An arginine sits in a loop of our target, the PTS EIIB type-4 domain-containing protein, with two histidines nearby. Further along the chain, a helical stretch offers a phenylalanine, a methionine and a leucine, so a binder meets both charged and greasy surface.

Here is the target: MIKLVRIDHRLLHGQVVFSWSKALNISRIIVVNDSAATDEFKKMSLNLSKPTGMILNIFTVEEVVSKMSKIEELKDNIMLVFGNTAEMLRFCQSYSKITAINYGGITKKEGSKQYSNAIFLDNQELEDSRALKQLGIQLYMQQVPTSKKEELNSKI

And here is our starting minibinder, 68 residues long: QSEEEEYEEFLRFMQRLQEEFIYKVYPPDGDDDDWTEEQEEEADELYENFLREMEREYREFLRRLRRQ

A model of the two together, with the target as the first chain:
């Protein structure tokens, strides 16, 4: 069962990802990132960041789309992690069952507007987020499980 | 020493680098509260430096294997 769909530019960054894994009893993390899925160093780095006892898959957007029917049949508690809004949008344009997305971390760039302590959107990221909103998806900002859930949809 | 043993030693070394990074970003007595913008910016800088260090070590390891 898919328990969390999250954007985090650091992907499997430290204790923050582990905190969500513990809070949601996650047994499988699926990282969806074209760059990471095709780079042996990046795959090694992600495997080193994996919590003990966790199953990690690293897929391109195209690969995960093709595998979603099998992923839906898994009994695992699953976290999907994306590194950016563009790949999230590409996924959601091909897979229509996502109802909510956690905006966990998006780094400040030139031209970014701040939406929370951890969420900065430039013009392209804002357009991607508006497209996700138009698909009927709830977008919310929450860094860790104990933090206040802040709705993003009304702010974009 | 076999290539498998060298790779395992390399992974243990890389794991120590990752643990050092975790300690810098998430010290043992840290909490689960939200980070401030300044903490997020510092974490981004530390993360980028950490990735550069790991990639440098990975490339050096590959060079050593090619020379054997």

Every structure and outcome that follows is a prediction, with no affinity measurement behind it.

The binder has two helices joined by a loop. Its first helix lies against the target's Met44 and Leu48. Its second presents acidic side chains to the target's Arg10 and Lys108, then runs on to Phe41. We compare each candidate with the best design so far, which we call the reference.

We begin with Ala43→Val/Asp44→Glu in the second helix, and predicted binding is reduced. Binder Asp44 forms a salt bridge with target Arg10 and hydrogen bonds with His9 and Thr107. Glutamate keeps only the salt bridge, perhaps because it is too long to satisfy all three partners. Valine also loses alanine's faint contact with Arg10, so the blame may be shared.

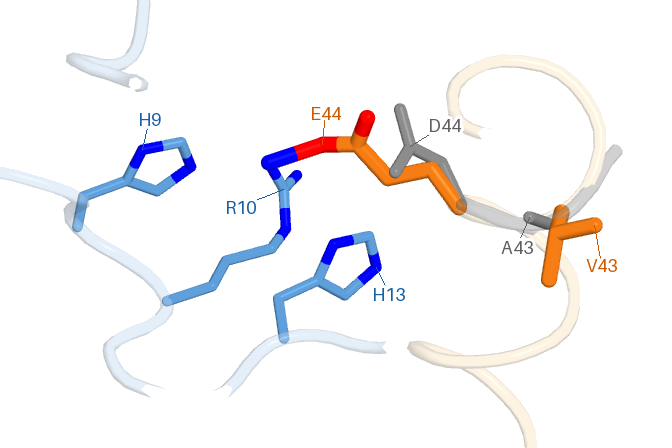
Ala43→Val/Asp44→Glu, with old side chains in gray, new ones in orange, and target His9, Arg10 and His13 in blue. Throughout, dashed lines are the polar contacts of just the one model drawn; some don't hold up in repeat predictions, and the text doesn't count them.

Glu41→Asp, on the same helix, leaves predicted binding essentially unchanged. The shorter acid still pairs with target Lys108, which suggests some latitude in length here. We keep the reference.

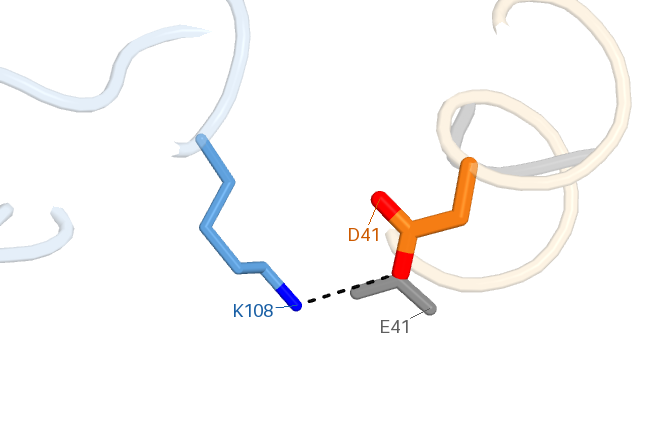
Glu41→Asp beside target Lys108.

Trp35→Phe/Met54→Tyr is computed to be strongly unfavorable. In the reference, the backbone of loop residue Trp35 hydrogen-bonds to target Asn117, while Met54, on the second helix, rests on target Phe41. The candidate cannot be placed reliably, so we cannot tell which change does the damage.

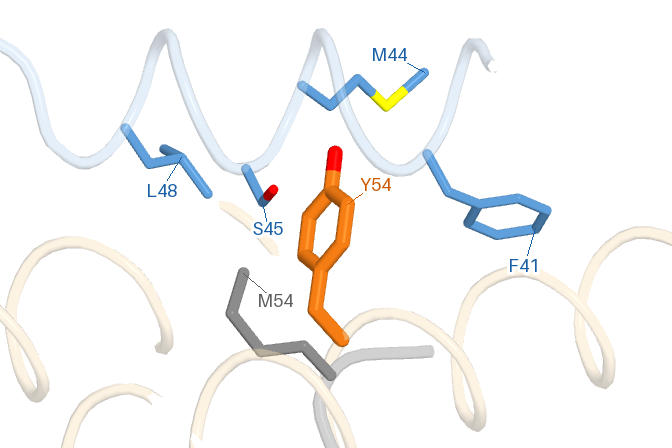
Met54→Tyr with target Phe41, Met44, Ser45 and Leu48.

With Gln15→Leu/Glu40→Trp, one mutation in each helix, the modelled interaction gets weaker. Leucine touches target Leu48, as glutamine does. Tryptophan, however, gives up a salt bridge to target Arg10, a hydrogen bond to Gln143 and contact with Ala118, settling against a patch that includes Phe18 and Val144. The binder shifts, and its Met54 leaves target Phe41. The new contacts apparently do not repay those losses.

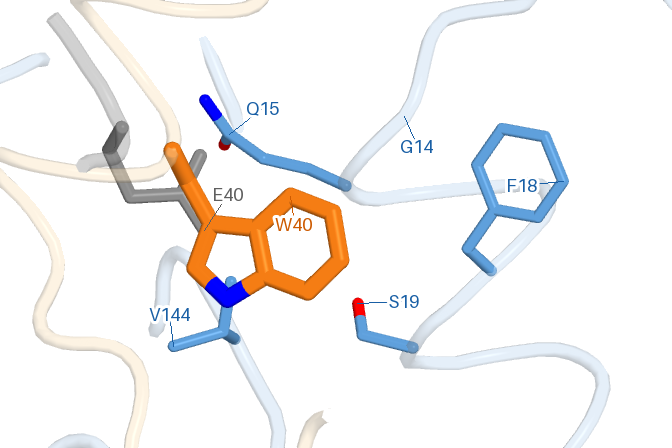
Glu40→Trp among target Gly14, Gln15, Phe18, Ser19 and Val144.

In the loop, Asp32→Asn is predicted to be harmful. Its backbone hydrogen bond to target Thr146 disappears, as does the contact between binder Tyr26 and target Gln15. Aspartate may help shape the loop, which would explain how a side chain affects a backbone bond.

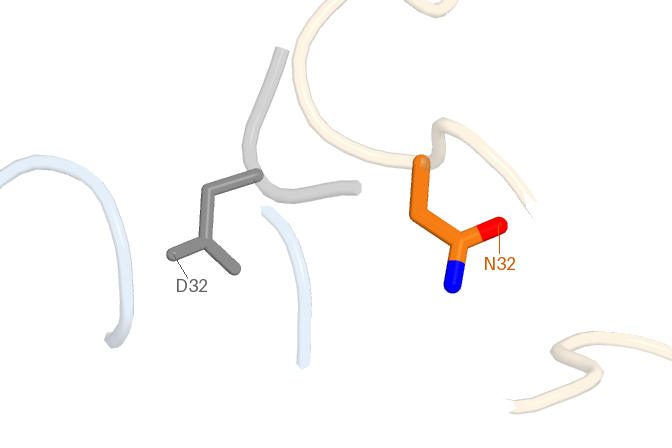
Asp32→Asn, with no target residue near enough to show.

Asp34→Phe/Asp44→Tyr is disfavored by the calculation. Binder Asp34 normally touches target Gln143 and hydrogen-bonds to Ser147, while Asp44 holds its three polar partners. Large rings plausibly suit these sites poorly, but the candidate has no dependable pose in which to check.

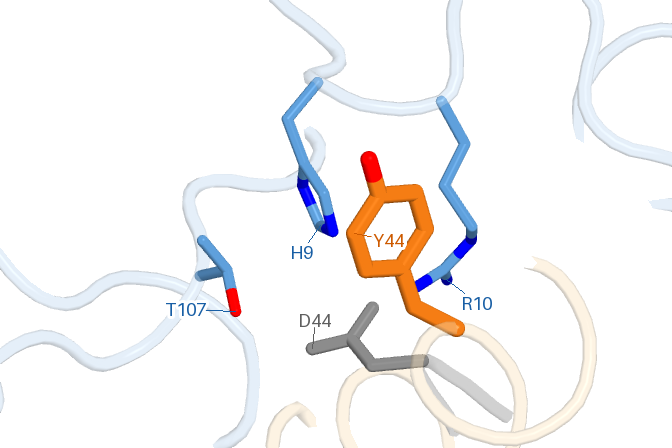
Asp44→Tyr, overlaid on the reference pose, near target His9, Arg10 and Thr107.

For Tyr26→Asp/Met54→Leu, predicted binding is sharply reduced. Tyr26, in the binder's loop, lies across target His13, Gly14 and Gln15 and hydrogen-bonds to that histidine. Aspartate is unlikely to cover the same surface. Still, the residue facing target Phe41 changes too, and the new arrangement is uncertain.

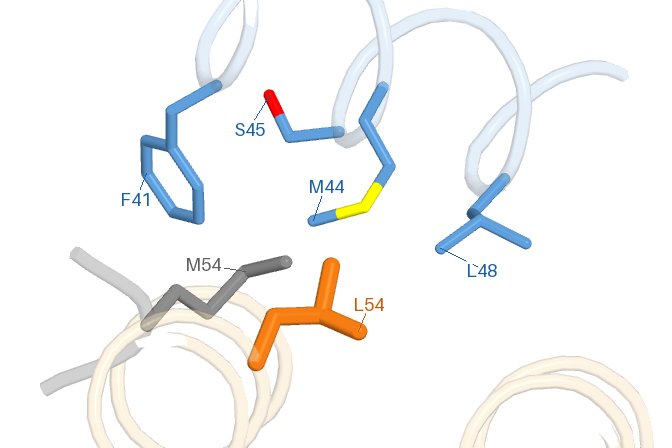
Met54→Leu with target Phe41, Met44, Ser45 and Leu48.

Thr36→Ser, at the end of the loop, is predicted to be harmless, though it brings no gain. Either residue only grazes target Asn117, so threonine's methyl group seems to matter little. The reference stays.

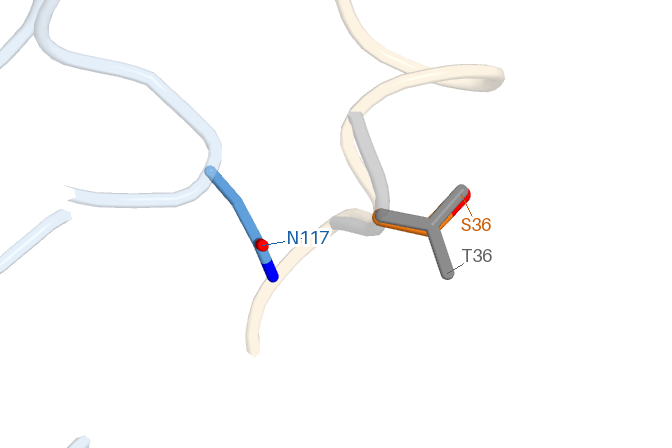
Thr36→Ser beside target Asn117.

Now take Trp35→Leu/Asp44→Ser, which is computed to be unfavorable. The binder shifts, and position 35 trades its backbone bond to target Asn117 for contact with target Gln15. Serine hydrogen-bonds to target Arg10, but the salt bridge and the bonds to His9 and Thr107 are gone. Fresh contacts from binder Glu37 and Glu40 do not appear to compensate.

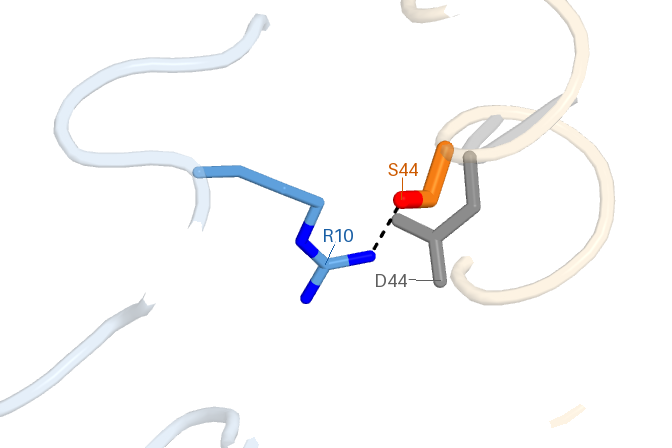
Asp44→Ser beside target Arg10.

Tyr58→Val, far along the second helix, makes the modelled interaction much weaker. The tyrosine lies against both Phe41 and Met44 of the target, and without it no trustworthy pose emerges. Valine is hydrophobic too, so we can infer that this patch needs the reach or flat face of a ring.

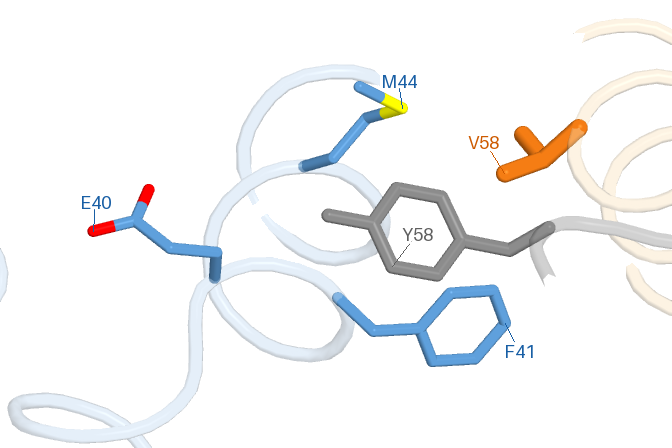
Tyr58→Val with target Glu40, Phe41 and Met44.

The calculation disfavors Tyr26→His/Glu55→Phe. In the reference, binder Tyr26 covers the target loop around His13, and Glu55 leans on target Phe41. Pairing two phenylalanines sounds attractive, but with a smaller ring at position 26 and an uncertain pose, we cannot judge that pairing separately.

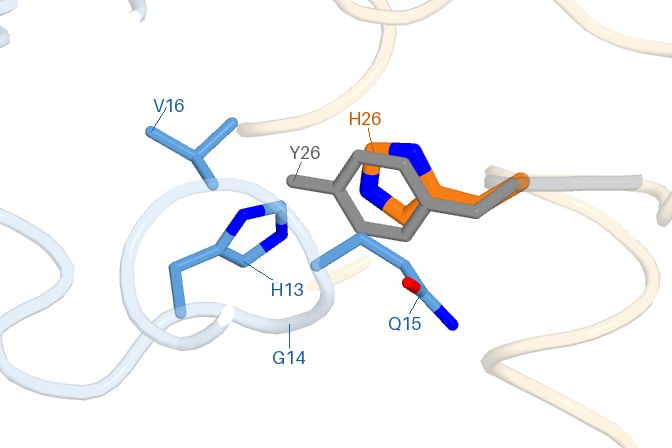
Tyr26→His, overlaid on the reference pose, near target His13, Gly14, Gln15 and Val16.

With Met54→Ser, predicted binding is improved. Serine still touches target Phe41, and contacts appear elsewhere: binder Met14 meets target Met44, while binder Tyr26 reaches target Phe18 and hydrogen-bonds to the backbone of target Gln15. A smaller side chain may let the binder settle more comfortably, which would fit the poor showing of the pairs carrying tyrosine or leucine here. This candidate becomes the reference.

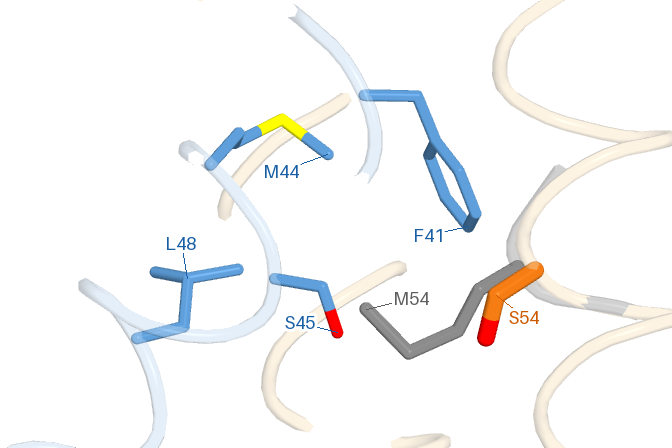
Met54→Ser with target Phe41, Met44, Ser45 and Leu48.

On that background, Trp35→Ile is predicted to be very harmful. The backbone of binder Trp35 now bonds to both Asn117 and Gln143 of the target, whereas the isoleucine candidate finds no reliable placement. Branching close to the backbone might disturb the loop, though that is conjecture.

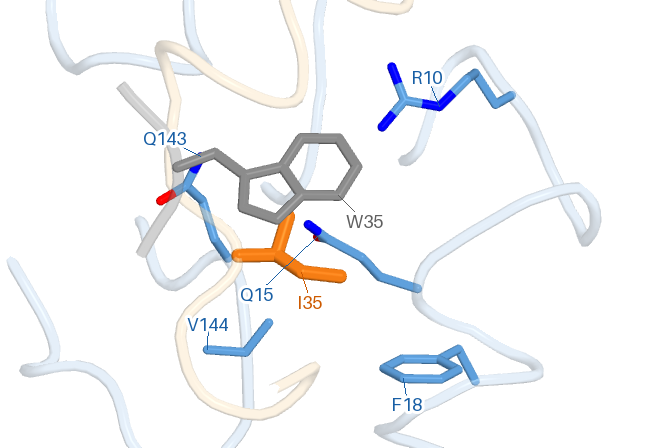
Trp35→Ile, overlaid on the reference pose, near target Arg10, Gln15, Phe18, Gln143 and Val144.

Glu4→Asp/Trp35→Met is strongly disfavored by the calculation. Position 4, in the first helix, has no lasting target contact before or after. Position 35 loses both backbone bonds, and the binder's Tyr26, Asp32 and Glu37 lose their polar links to target Gln15, Thr146 and Lys108, respectively. The loop region seems to loosen, but neither mutation is tested alone.

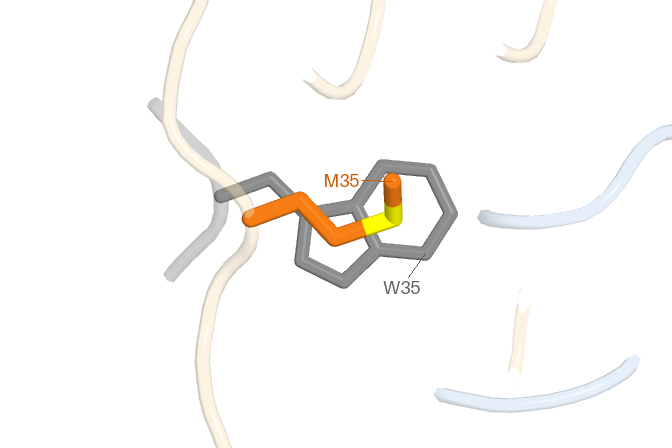
Trp35→Met, with no target residue near enough to show.

When we make Glu41→Asn, predicted binding is greatly reduced. A neutral amide cannot replace glutamate's salt bridge to target Lys108, and the pose becomes uncertain. Since the similarly sized aspartate is tolerated in the starting design, the missing charge is the likely cause.

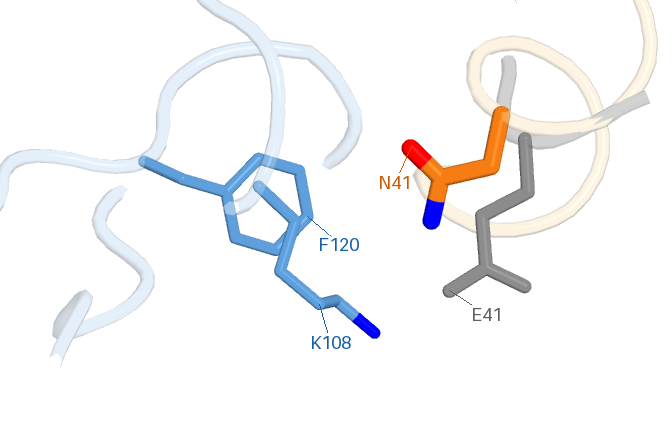
Glu41→Asn, overlaid on the reference pose, near target Lys108 and Phe120.

With Trp35→Met/Glu37→Val, the modelled interaction gets much stronger. This time methionine keeps both backbone bonds, to target Asn117 and Gln143. At the start of the second helix, Glu37's salt bridge to target Lys108, hydrogen bond to Gln114 and contact with Phe120 give way to valine resting on Asn117. Binder Phe10 and Met14 also ease away from target Met44, and Tyr26 loses its bond to the backbone of target Gln15.

These changes are mostly losses, so the contacts do not explain the gain. Methionine's opposite outcomes with different partners suggest that context matters, and the credit belongs to the pair. Both mutations join Ser54 in the reference.

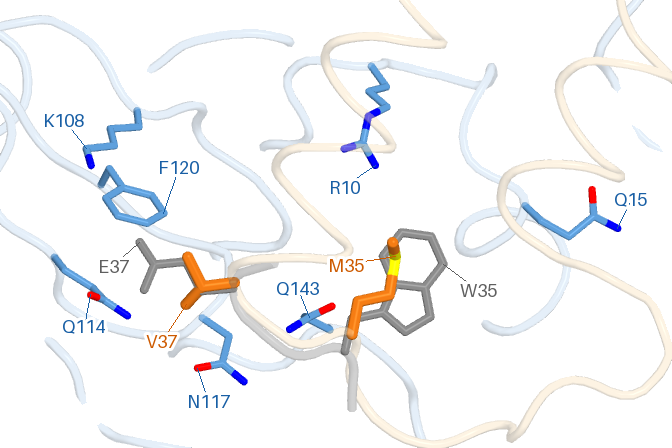
Trp35→Met/Glu37→Val among target residues including Lys108, Gln114, Asn117, Phe120 and Gln143.

Met14→Ala, in the first helix, is computed to be highly unfavorable. The methionine only brushes target Phe41, Met44 and Leu48, and alanine retains just the last of these. Binder Gln18 loses its hydrogen bond to target Leu48, Tyr26 its bond to target Arg10, and Tyr47 its contact with target His13. In return, binder Phe10 regains target Met44, and Tyr47 bonds to Arg10's backbone. Despite its light contacts, methionine may fill space that keeps the helices in position. We retain it.

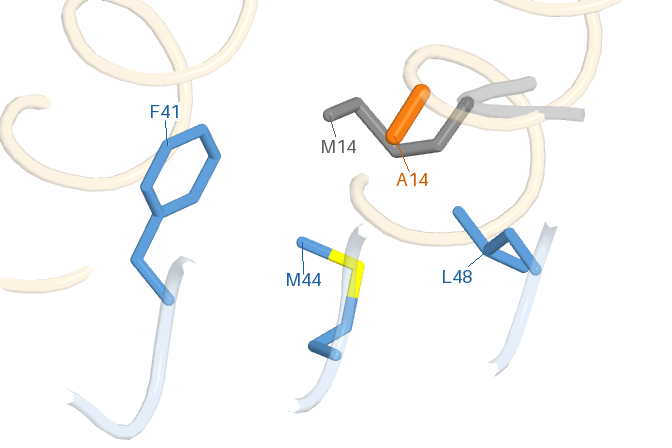
Met14→Ala with target Phe41, Met44 and Leu48.

The best design overall therefore carries Trp35→Met/Glu37→Val/Met54→Ser. Its interface is modelled with confidence, and its predicted binding is greatly improved over the start.

Here is its sequence: QSEEEEYEEFLRFMQRLQEEFIYKVYPPDGDDDDMTVEQEEEADELYENFLRESEREYREFLRRLRRQ

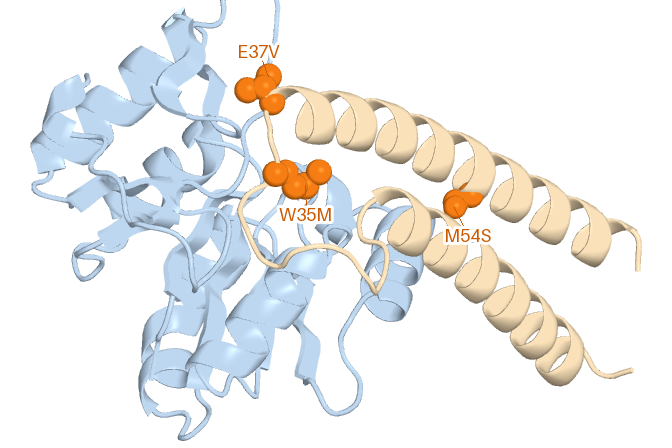
The final complex, with the target in pale blue, the binder in pale orange, and binder Met35, Val37 and Ser54 as orange spheres.

So what does this target want? Around its Arg10, the predictions favor binder acids: Glu40, and a short Asp44 that also reaches target His9 and Thr107. They favor aromatic cover nearby from binder Tyr26 and a loop that retains Asp32 and Asp34, although of all these only Asp32 is tested alone. The backbone at binder position 35 should meet target Asn117 and Gln143, and methionine is favored there in company with Val37.

At the target's greasy helix, the predictions favor a ring at binder position 58, a small serine at 54 and a long methionine at 14. They warn against trimming positions 14 or 58, putting bulky rings in place of the acids around Arg10, and assuming that any hydrophobic residue will serve at 35. They also favor keeping an acid at binder position 41, even though its salt bridge to target Lys108 is not among the final design's steady contacts.